Designing a minibinder against a Bacillaceae decarboxylase

The target is 2-oxo-4-hydroxy-4-carboxy-5-ureidoimidazoline decarboxylase from Bacillaceae.

Target sequence: MMTIHDANVLTREEFVSTFRWIFEHSIAEQVSELRPFPSYQFLHHAMKKRVKKYTIEERVALLQTLPDFIETILGQNPYNHVSKQSGFKSLTSREYKKFIAYHNKYIKKFGFPFIIAMRGHNKQSVYDALKKRLKNSENEEIEAAIEEMFRIYFYILREIISNEDRDEMKKQSV

Starting binder sequence: MRSSASKLLSKAYRLLQKVFEKGDPKDYKKALKMIPALIKSHSEDDDADIAQEISFLLHRLERYVKRRR

Co-folded model of the target and the binder:
């Protein structure tokens, strides 16, 4: 596990190579120049602040690089391991067809994948979110999708970066 | 630092980073098989949440690498 200190002392090239898979390459370059960060929360905030300065076209292009969440959770992807409590493992044929129909309308209307951070969701709440967000204007939905993307990034950063000193973590456990 | 789930995500991230650096399509298939197997071997109640984050990263890397070829 990387500490925030480890991330701060990487070379520019190492930082970009490490973080381009979470962020777009250009975002990783720009955020690297803002080091040091006191925590992964500040790193996350710097990413979000940079994307807030994007044009609408740049934000749409970013969203178009993301995986399709509905395609991921509907079982076409071998990496789709949702909890039993979510209800996605027990979709009826009717429920499945409804998800696909609304998802197709979403893609046709907005031109980018439906993105939602799954934490705290189940099949009903995801379905309700998809229906509600389908009613958004294009600008509203771009903002909503960016917020969900950054919620996913937050969870990824939280799991791969520790704010604690590496020595403190190791000495405390022994 | 967090549980074994945090270690699993970090390990998956490093494996995906190595695959990108080499750019070899054979290594993509290995990573895509190994990572779900790692999740399965570390079955905890939080597996669904960790699986989404890992699946998100895997799909991004797969799509980026495929689109460059």
């Amino acid at each position: 596990m990387m500490t925030i200190h480890d991330a701060n002392v990487l070379t520019r090239e190492e930082f970009v190579s490490t973080f381009r898979w979470i962020f777009e390459h250009s975002i990783a370059e720009q955020v690297s120049e803002l080091r040091p960060f006191p925590s992964y929360q500040f790193l996350h905030h710097a990413m979000k602040k940079r994307v807030k300065k994007y044009t609408i076209e740049e934000r749409v292009a970013l969203l178009q690089t993301l995986p399709d969440f509905i395609e991921t959770i509907l079982g076409q992807n071998p990496y789709n391991h949702v909890s039993k409590q979510s209800g996605f493992k027990s979709l009826t044929s009717r429920e499945y067809k409804k998800f696909i129909a609304y998802h197709n309308k979403y893609i046709k209307k907005f031109g980018f994948p439906f993105i939602i951070a799954m934490r705290g969701h189940n099949k009903q709440s995801v379905y309700d979110a998809l229906k509600k967000r389908l009613k958004n204007s294009e600008n509203e939905e771009i903002e909503a999708a960016i917020e969900e993307m950054f919620r996913i990034y937050f969870y990824i950063l939280r799991e791969i970066i520790s704010n604690e000193d590496r020595d403190e973590m190791k000495k405390q456990s022994v | 630092m967090r549980s074994s789930a945090s270690k699993l995500l970090s390990k998956a991230y490093r494996l995906l980073q190595k695959v990108f650096e080499k750019g070899d399509p054979k290594d993509y298939k290995k990573a895509l098989k190994m990572i779900p197997a790692l999740i399965k071997s570390h079955s905890e109640d939080d597996d669904a949440d960790i699986a989404q984050e890992i699946s998100f990263l895997l799909h991004r890397l797969e799509r980026y690498v495929k689109r460059r070829r």

All structures and binding effects described here are predicted by computation, and none has been measured in an experiment.

Round 1. What happens when the starting binder takes F20M in helix 1 and I50E + E53W + L61V in helix 3?

Result: The set is predicted to be neutral, so the starting sequence remains the working design. Position 20 stays hydrophobic, while helix 3 moves a negative charge and gains a bulky ring. Neither binder can be placed reliably on the target, leaving no contacts to compare.

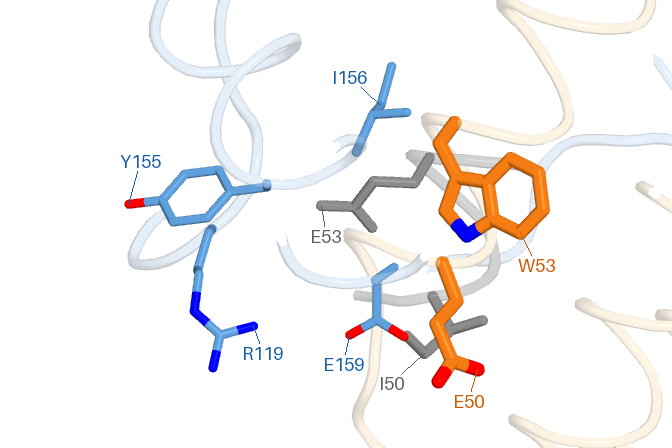
Binder mutations I50E + E53W, with old side chains in gray, new ones in orange and target R119, Y155, I156 and E159 in blue. Here and below, any dashes link polar atoms that lie close in one sampled model; a bond that most other predictions lack is treated as absent in the text.

Round 2. How does the binder fare with S10N + D49Y + I50Y + F56K?

Result: This is a predicted loss, and it is discarded. Besides a small polar change in helix 1, it puts adjacent tyrosines on helix 3 and replaces the ring at 56 with a positive charge. The binding geometry remains uncertain, so contacts cannot identify the cause.

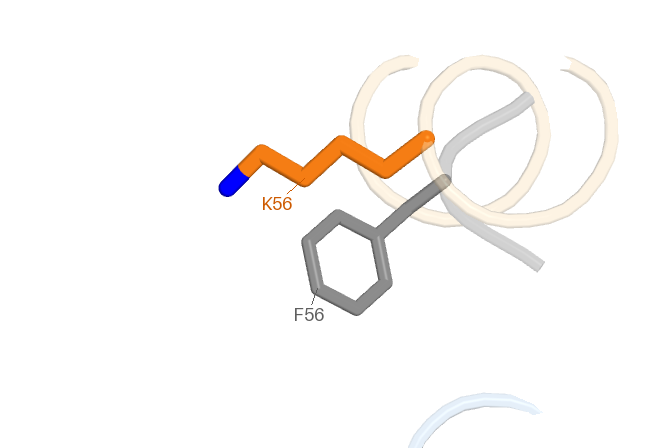
Binder mutation F56K, with the old binder overlaid on the new pose and no target residue near enough to draw.

Round 3. What is the effect of L9H + D49W?

Result: The predicted effect is neutral, and the working design stays. Helix 1 trades a hydrophobic leucine for a more polar histidine, and helix 3 trades an acid for tryptophan. Tryptophan offers a broad surface for packing, but no clear binding mode emerges.

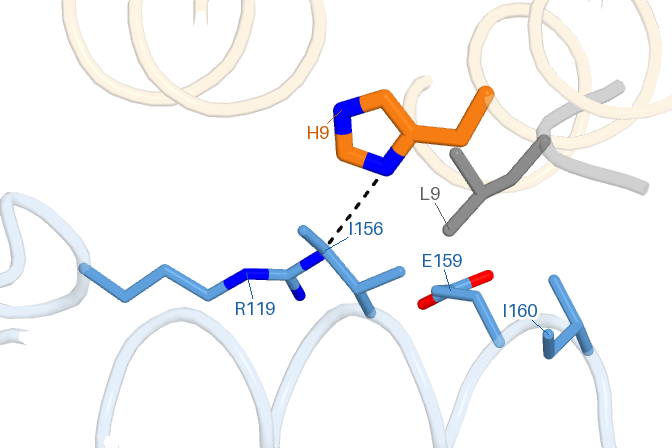
Binder mutation L9H with target R119, I156, E159 and I160.

Round 4. Does M1L + R68K, at the two ends of the binder, change anything?

Result: Neither a gain nor a loss is predicted, and the pair is not kept. Both mutations are conservative, preserving a hydrophobic first residue and a positive charge late in helix 3. Where the binder sits is still unresolved.

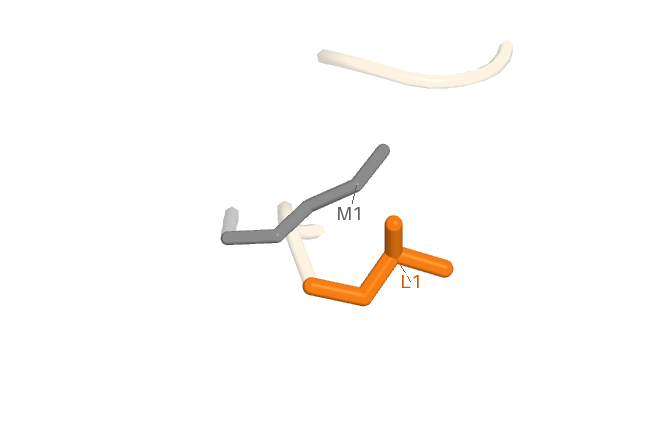
Binder mutation M1L, with the old binder superimposed on the new pose and no target residue within drawing range.

Round 5. What follows from F20L + Y64P?

Result: The pair is predicted to be neutral and is set aside. Leucine keeps position 20 in helix 1 nonpolar. Proline tends to disrupt helices, yet shows no clear cost near the end of helix 3, perhaps because there is no settled interface to disturb.

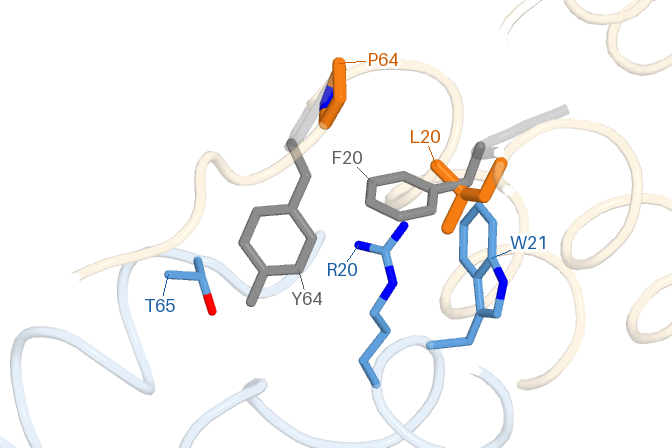
Binder mutations F20L + Y64P with target R20, W21 and T65.

Round 6. How does P36E + R60Y compare with the working design?

Result: It is predicted to be deleterious and is dropped. Adding an acid to helix 2 and removing an arginine from helix 3 both shift the binder's charge in the negative direction. Without a dependable model of either complex, the reason for the loss stays open.

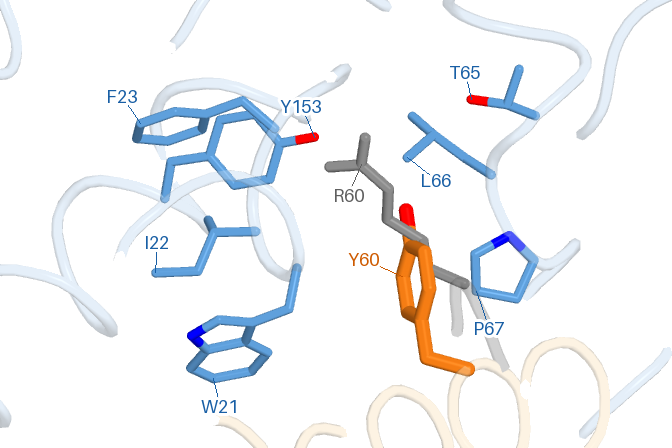
Binder mutation R60Y with target residues including W21, F23, L66 and Y153.

Round 7. What does Q17L + L58K do?

Result: A loss is predicted, and the working design is unchanged. Helix 1 gains a leucine while helix 3 gives one up for lysine. If binder L58 helps hold the helices together, a charge there could weaken the fold, though no reliable contacts support that inference.

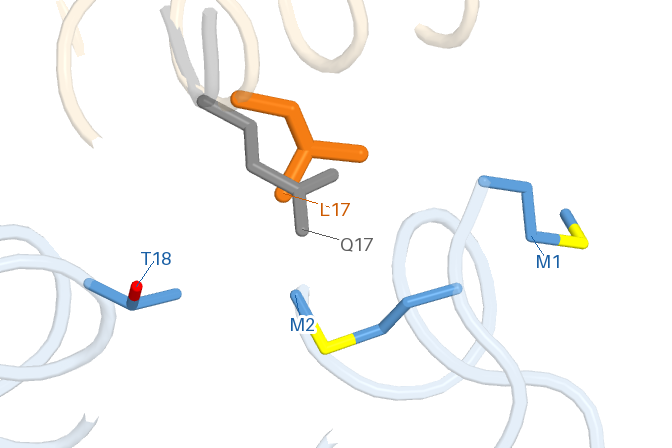
Binder mutation Q17L, with the old binder overlaid on the new pose, alongside target M1, M2 and T18.

Round 8. What comes of S10I + F20L + Q52N + F56L?

Result: The combination is predicted to be neutral and is not carried forward. Unlike the working design, however, it adopts a defined position on the target. In helix 1, binder L20 rests against target W21, and binder I10 only grazes target M1 and E159. In helix 3, binder L56 meets target Y153. Binder N52 nestles among target F69, A117, M118 and I152, hydrogen bonding to the target backbone at I116 and M118.

Leucines suit aromatic surfaces, and an amide suits exposed backbone. These plausible contacts do not explain the absence of a predicted gain.

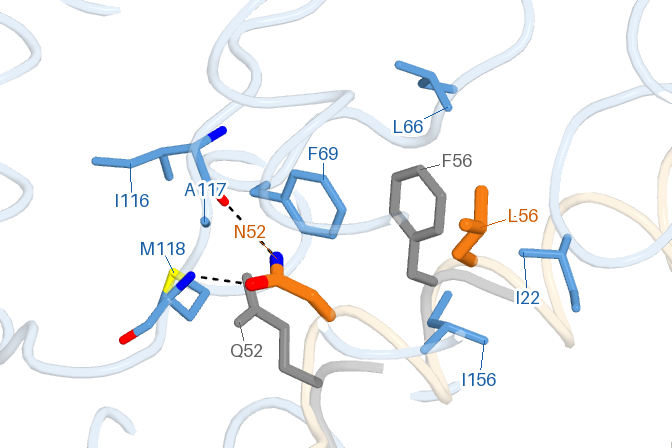
Binder mutations Q52N + F56L with target residues including L66, F69, I116, A117 and M118.

Round 9. How does the binder respond to S55G + H59L in helix 3?

Result: The pair brings a predicted loss and is left behind. It removes two side chains capable of hydrogen bonding, about one turn apart, and glycine can also loosen a helix. Either effect might matter, but neither binder docks clearly enough to tell.

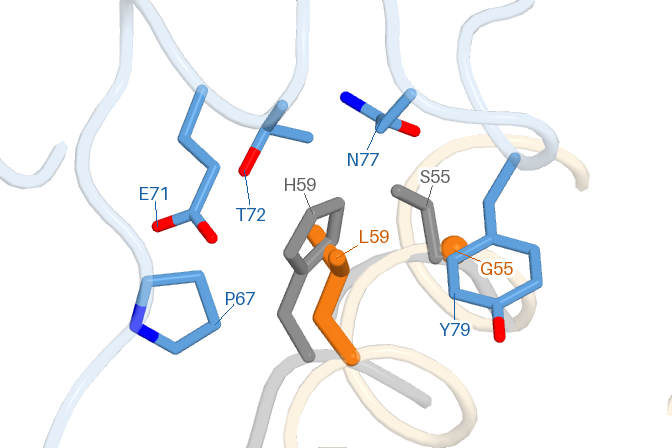
Binder mutations S55G + H59L with target P67, E71, T72, N77 and Y79.

Round 10. What is the effect of R2K + A48L + Q52H + R63K?

Result: These mutations are predicted to be deleterious together, and none is kept. The lysines preserve charge in the opening loop and helix 3. The larger chemical changes are extra bulk at 48 and a ring replacing the amide at 52, but there are no trustworthy contacts to implicate either.

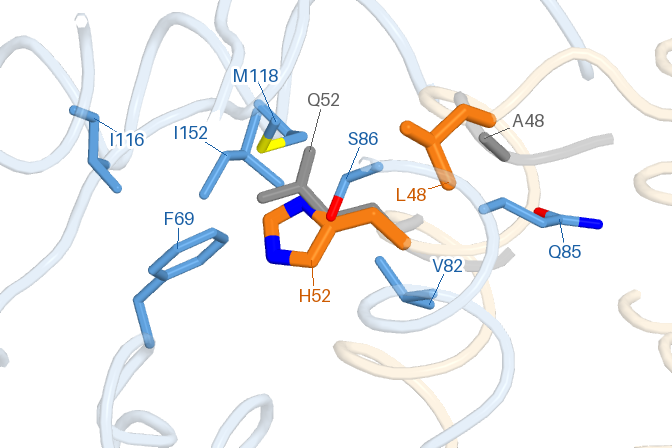
Binder mutations A48L + Q52H with target residues including F69, V82, I116, M118 and I152.

Round 11. What happens with F20L + A48W?

Result: Predicted binding is essentially unchanged, so the working design stands. Helix 1 again carries leucine at 20, and a small alanine early in helix 3 becomes the largest side chain. The added bulk does not settle the binder into a definite orientation.

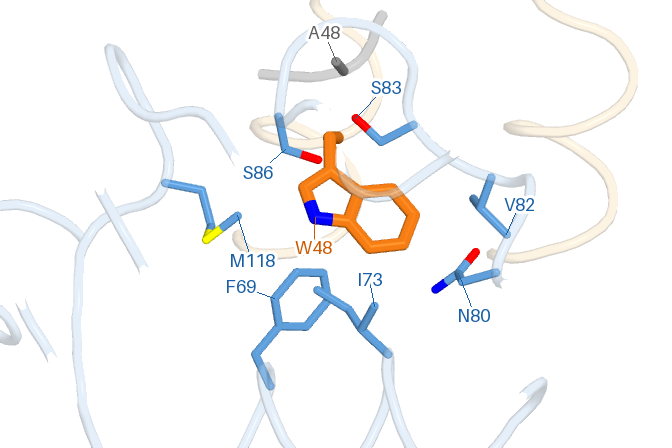
Binder mutation A48W with target residues including F69, I73, V82 and M118.

Round 12. How does D49K + Q52L fare?

Result: The prediction is a loss, and the pair is rejected. Within one turn of helix 3, a negative charge becomes positive and an amide becomes a hydrocarbon that cannot hydrogen bond. The binder's placement is uncertain before and after, so the cause is unknown.

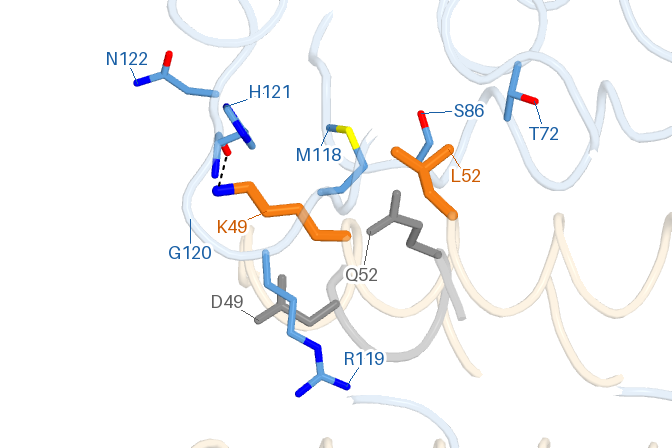
Binder mutations D49K + Q52L with target residues including T72, M118, R119 and H121.

Round 13. What does L9R + Q17D + L58E + L61I do?

Result: The set is predicted to be deleterious and is not adopted. Helix 1 acquires two charged residues and helix 3 another, alongside a conservative swap at 61. As in round 7, a charge replaces binder L58, which hints at a role in the fold. Other mutations accompany it both times, and no reliable interface helps separate them.

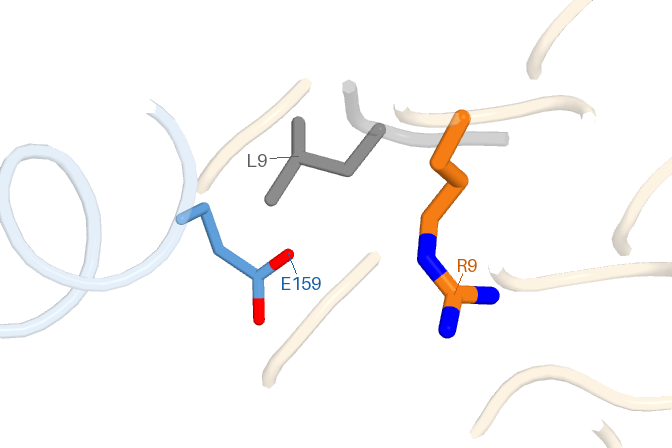
Binder mutation L9R, with the old binder superimposed on the new pose, alongside target E159.

Round 14. What follows from F20D + E53Q?

Result: The pair gives a large predicted gain, and this variant becomes the working design. A binder that had no clear placement now has a defined interface. In helix 1, binder D20 forms a salt bridge with target R20, hydrogen bonds to target S17 and lies against target W21. In helix 3, binder Q53 packs against target Y155 and I156.

Aspartate can engage the target's arginine and serine with a charge and hydrogen bond acceptors that phenylalanine, methionine and leucine lack. Glutamine keeps roughly the shape of glutamate without its charge, which may be easier to accommodate beside hydrophobic residues and near target E159. Removing that charge with tryptophan, among other mutations, was neutral in round 1, so charge removal does not guarantee a gain. Neither F20D nor E53Q is tested alone, and the credit belongs to the pair.

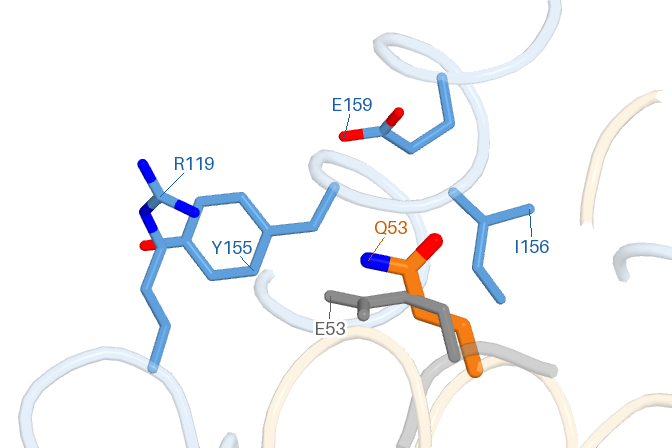
Binder mutation E53Q with target R119, Y155, I156 and E159.

Round 15. What happens when R2K + Q17G + E21R + E44D is added to this working design?

Result: The set is predicted to be beneficial and is carried forward. In helix 1, binder E21 has no persistent partner, whereas its replacement R21 reaches target E13, E14 and S17 and hydrogen bonds to that serine. A positive side chain plausibly suits this acidic patch, although no salt bridge is modelled. Binder Q17 rests against target T18, while G17 instead makes a backbone hydrogen bond to target S17, perhaps because glycine allows a closer approach. In the loops, binder K2 touches target M1 just as R2 does, and position 44 has no lasting target contact with either acid.

Elsewhere, binder S6 and Q53 gain packing against target E159. Binder Q53 also exchanges its packing against target Y155 for a hydrogen bond to that residue's backbone, and binder R60 loses contact with target F23. The gain cannot be assigned to any single mutation.

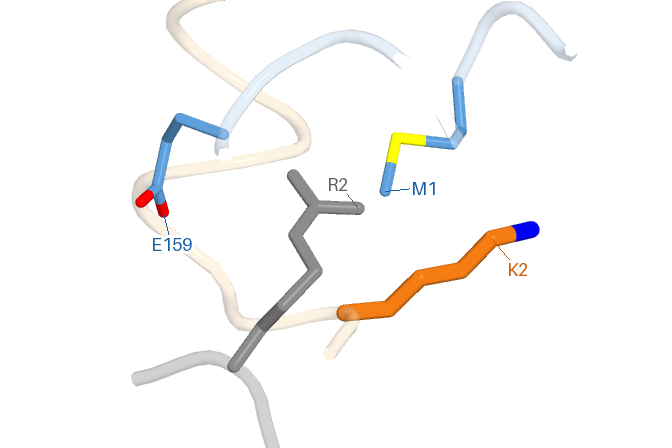
Binder mutation R2K with target M1 and E159.

The best design overall is the one from round 15, carrying R2K + Q17G + F20D + E21R + E44D + E53Q. It shows a large predicted gain over the start, and its interface is modelled with confidence.

Final binder sequence: MKSSASKLLSKAYRLLGKVDRKGDPKDYKKALKMIPALIKSHSDDDDADIAQQISFLLHRLERYVKRRR

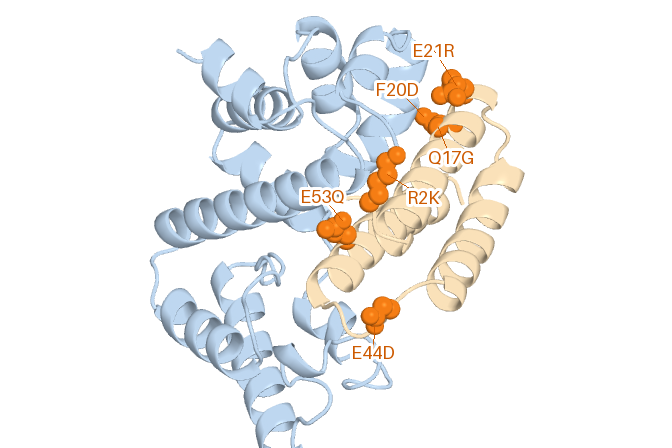
The whole final complex, with the target in pale blue, the binder in pale orange and side chains that differ from the start as orange spheres.

The predictions favor a binder that surrounds target W21 with aromatic and aliphatic side chains, here binder Y13, L16, Y28, L61 and Y64. Beside that cluster they favor complementary charges: an acid at binder position 20 for target R20, and arginine at 21 for target E13 and E14. Glycine at binder position 17 fits beside target S17. Exchanging one hydrophobic residue for another at binder position 20 brings no predicted gain in any combination tried.

Along helix 3, the favored design pairs binder D49 with target R119 and uses neutral amides at binder positions 52 and 53 to hydrogen bond to the target backbone. Binder F56 supplies a hydrophobic surface for target L66, P67, I152 and Y153. Polar binder residues S55, H59 and R60 hydrogen bond to target T72, the backbone of target T65 and target Y153, respectively.

The predictions argue against lysine at binder position 49 or 56, losing the amide at 52, charging position 58, and the mutations S55G, H59L and R60Y. Each appears only in combinations with a predicted loss, so these are cautions about changes whose individual effects remain untested.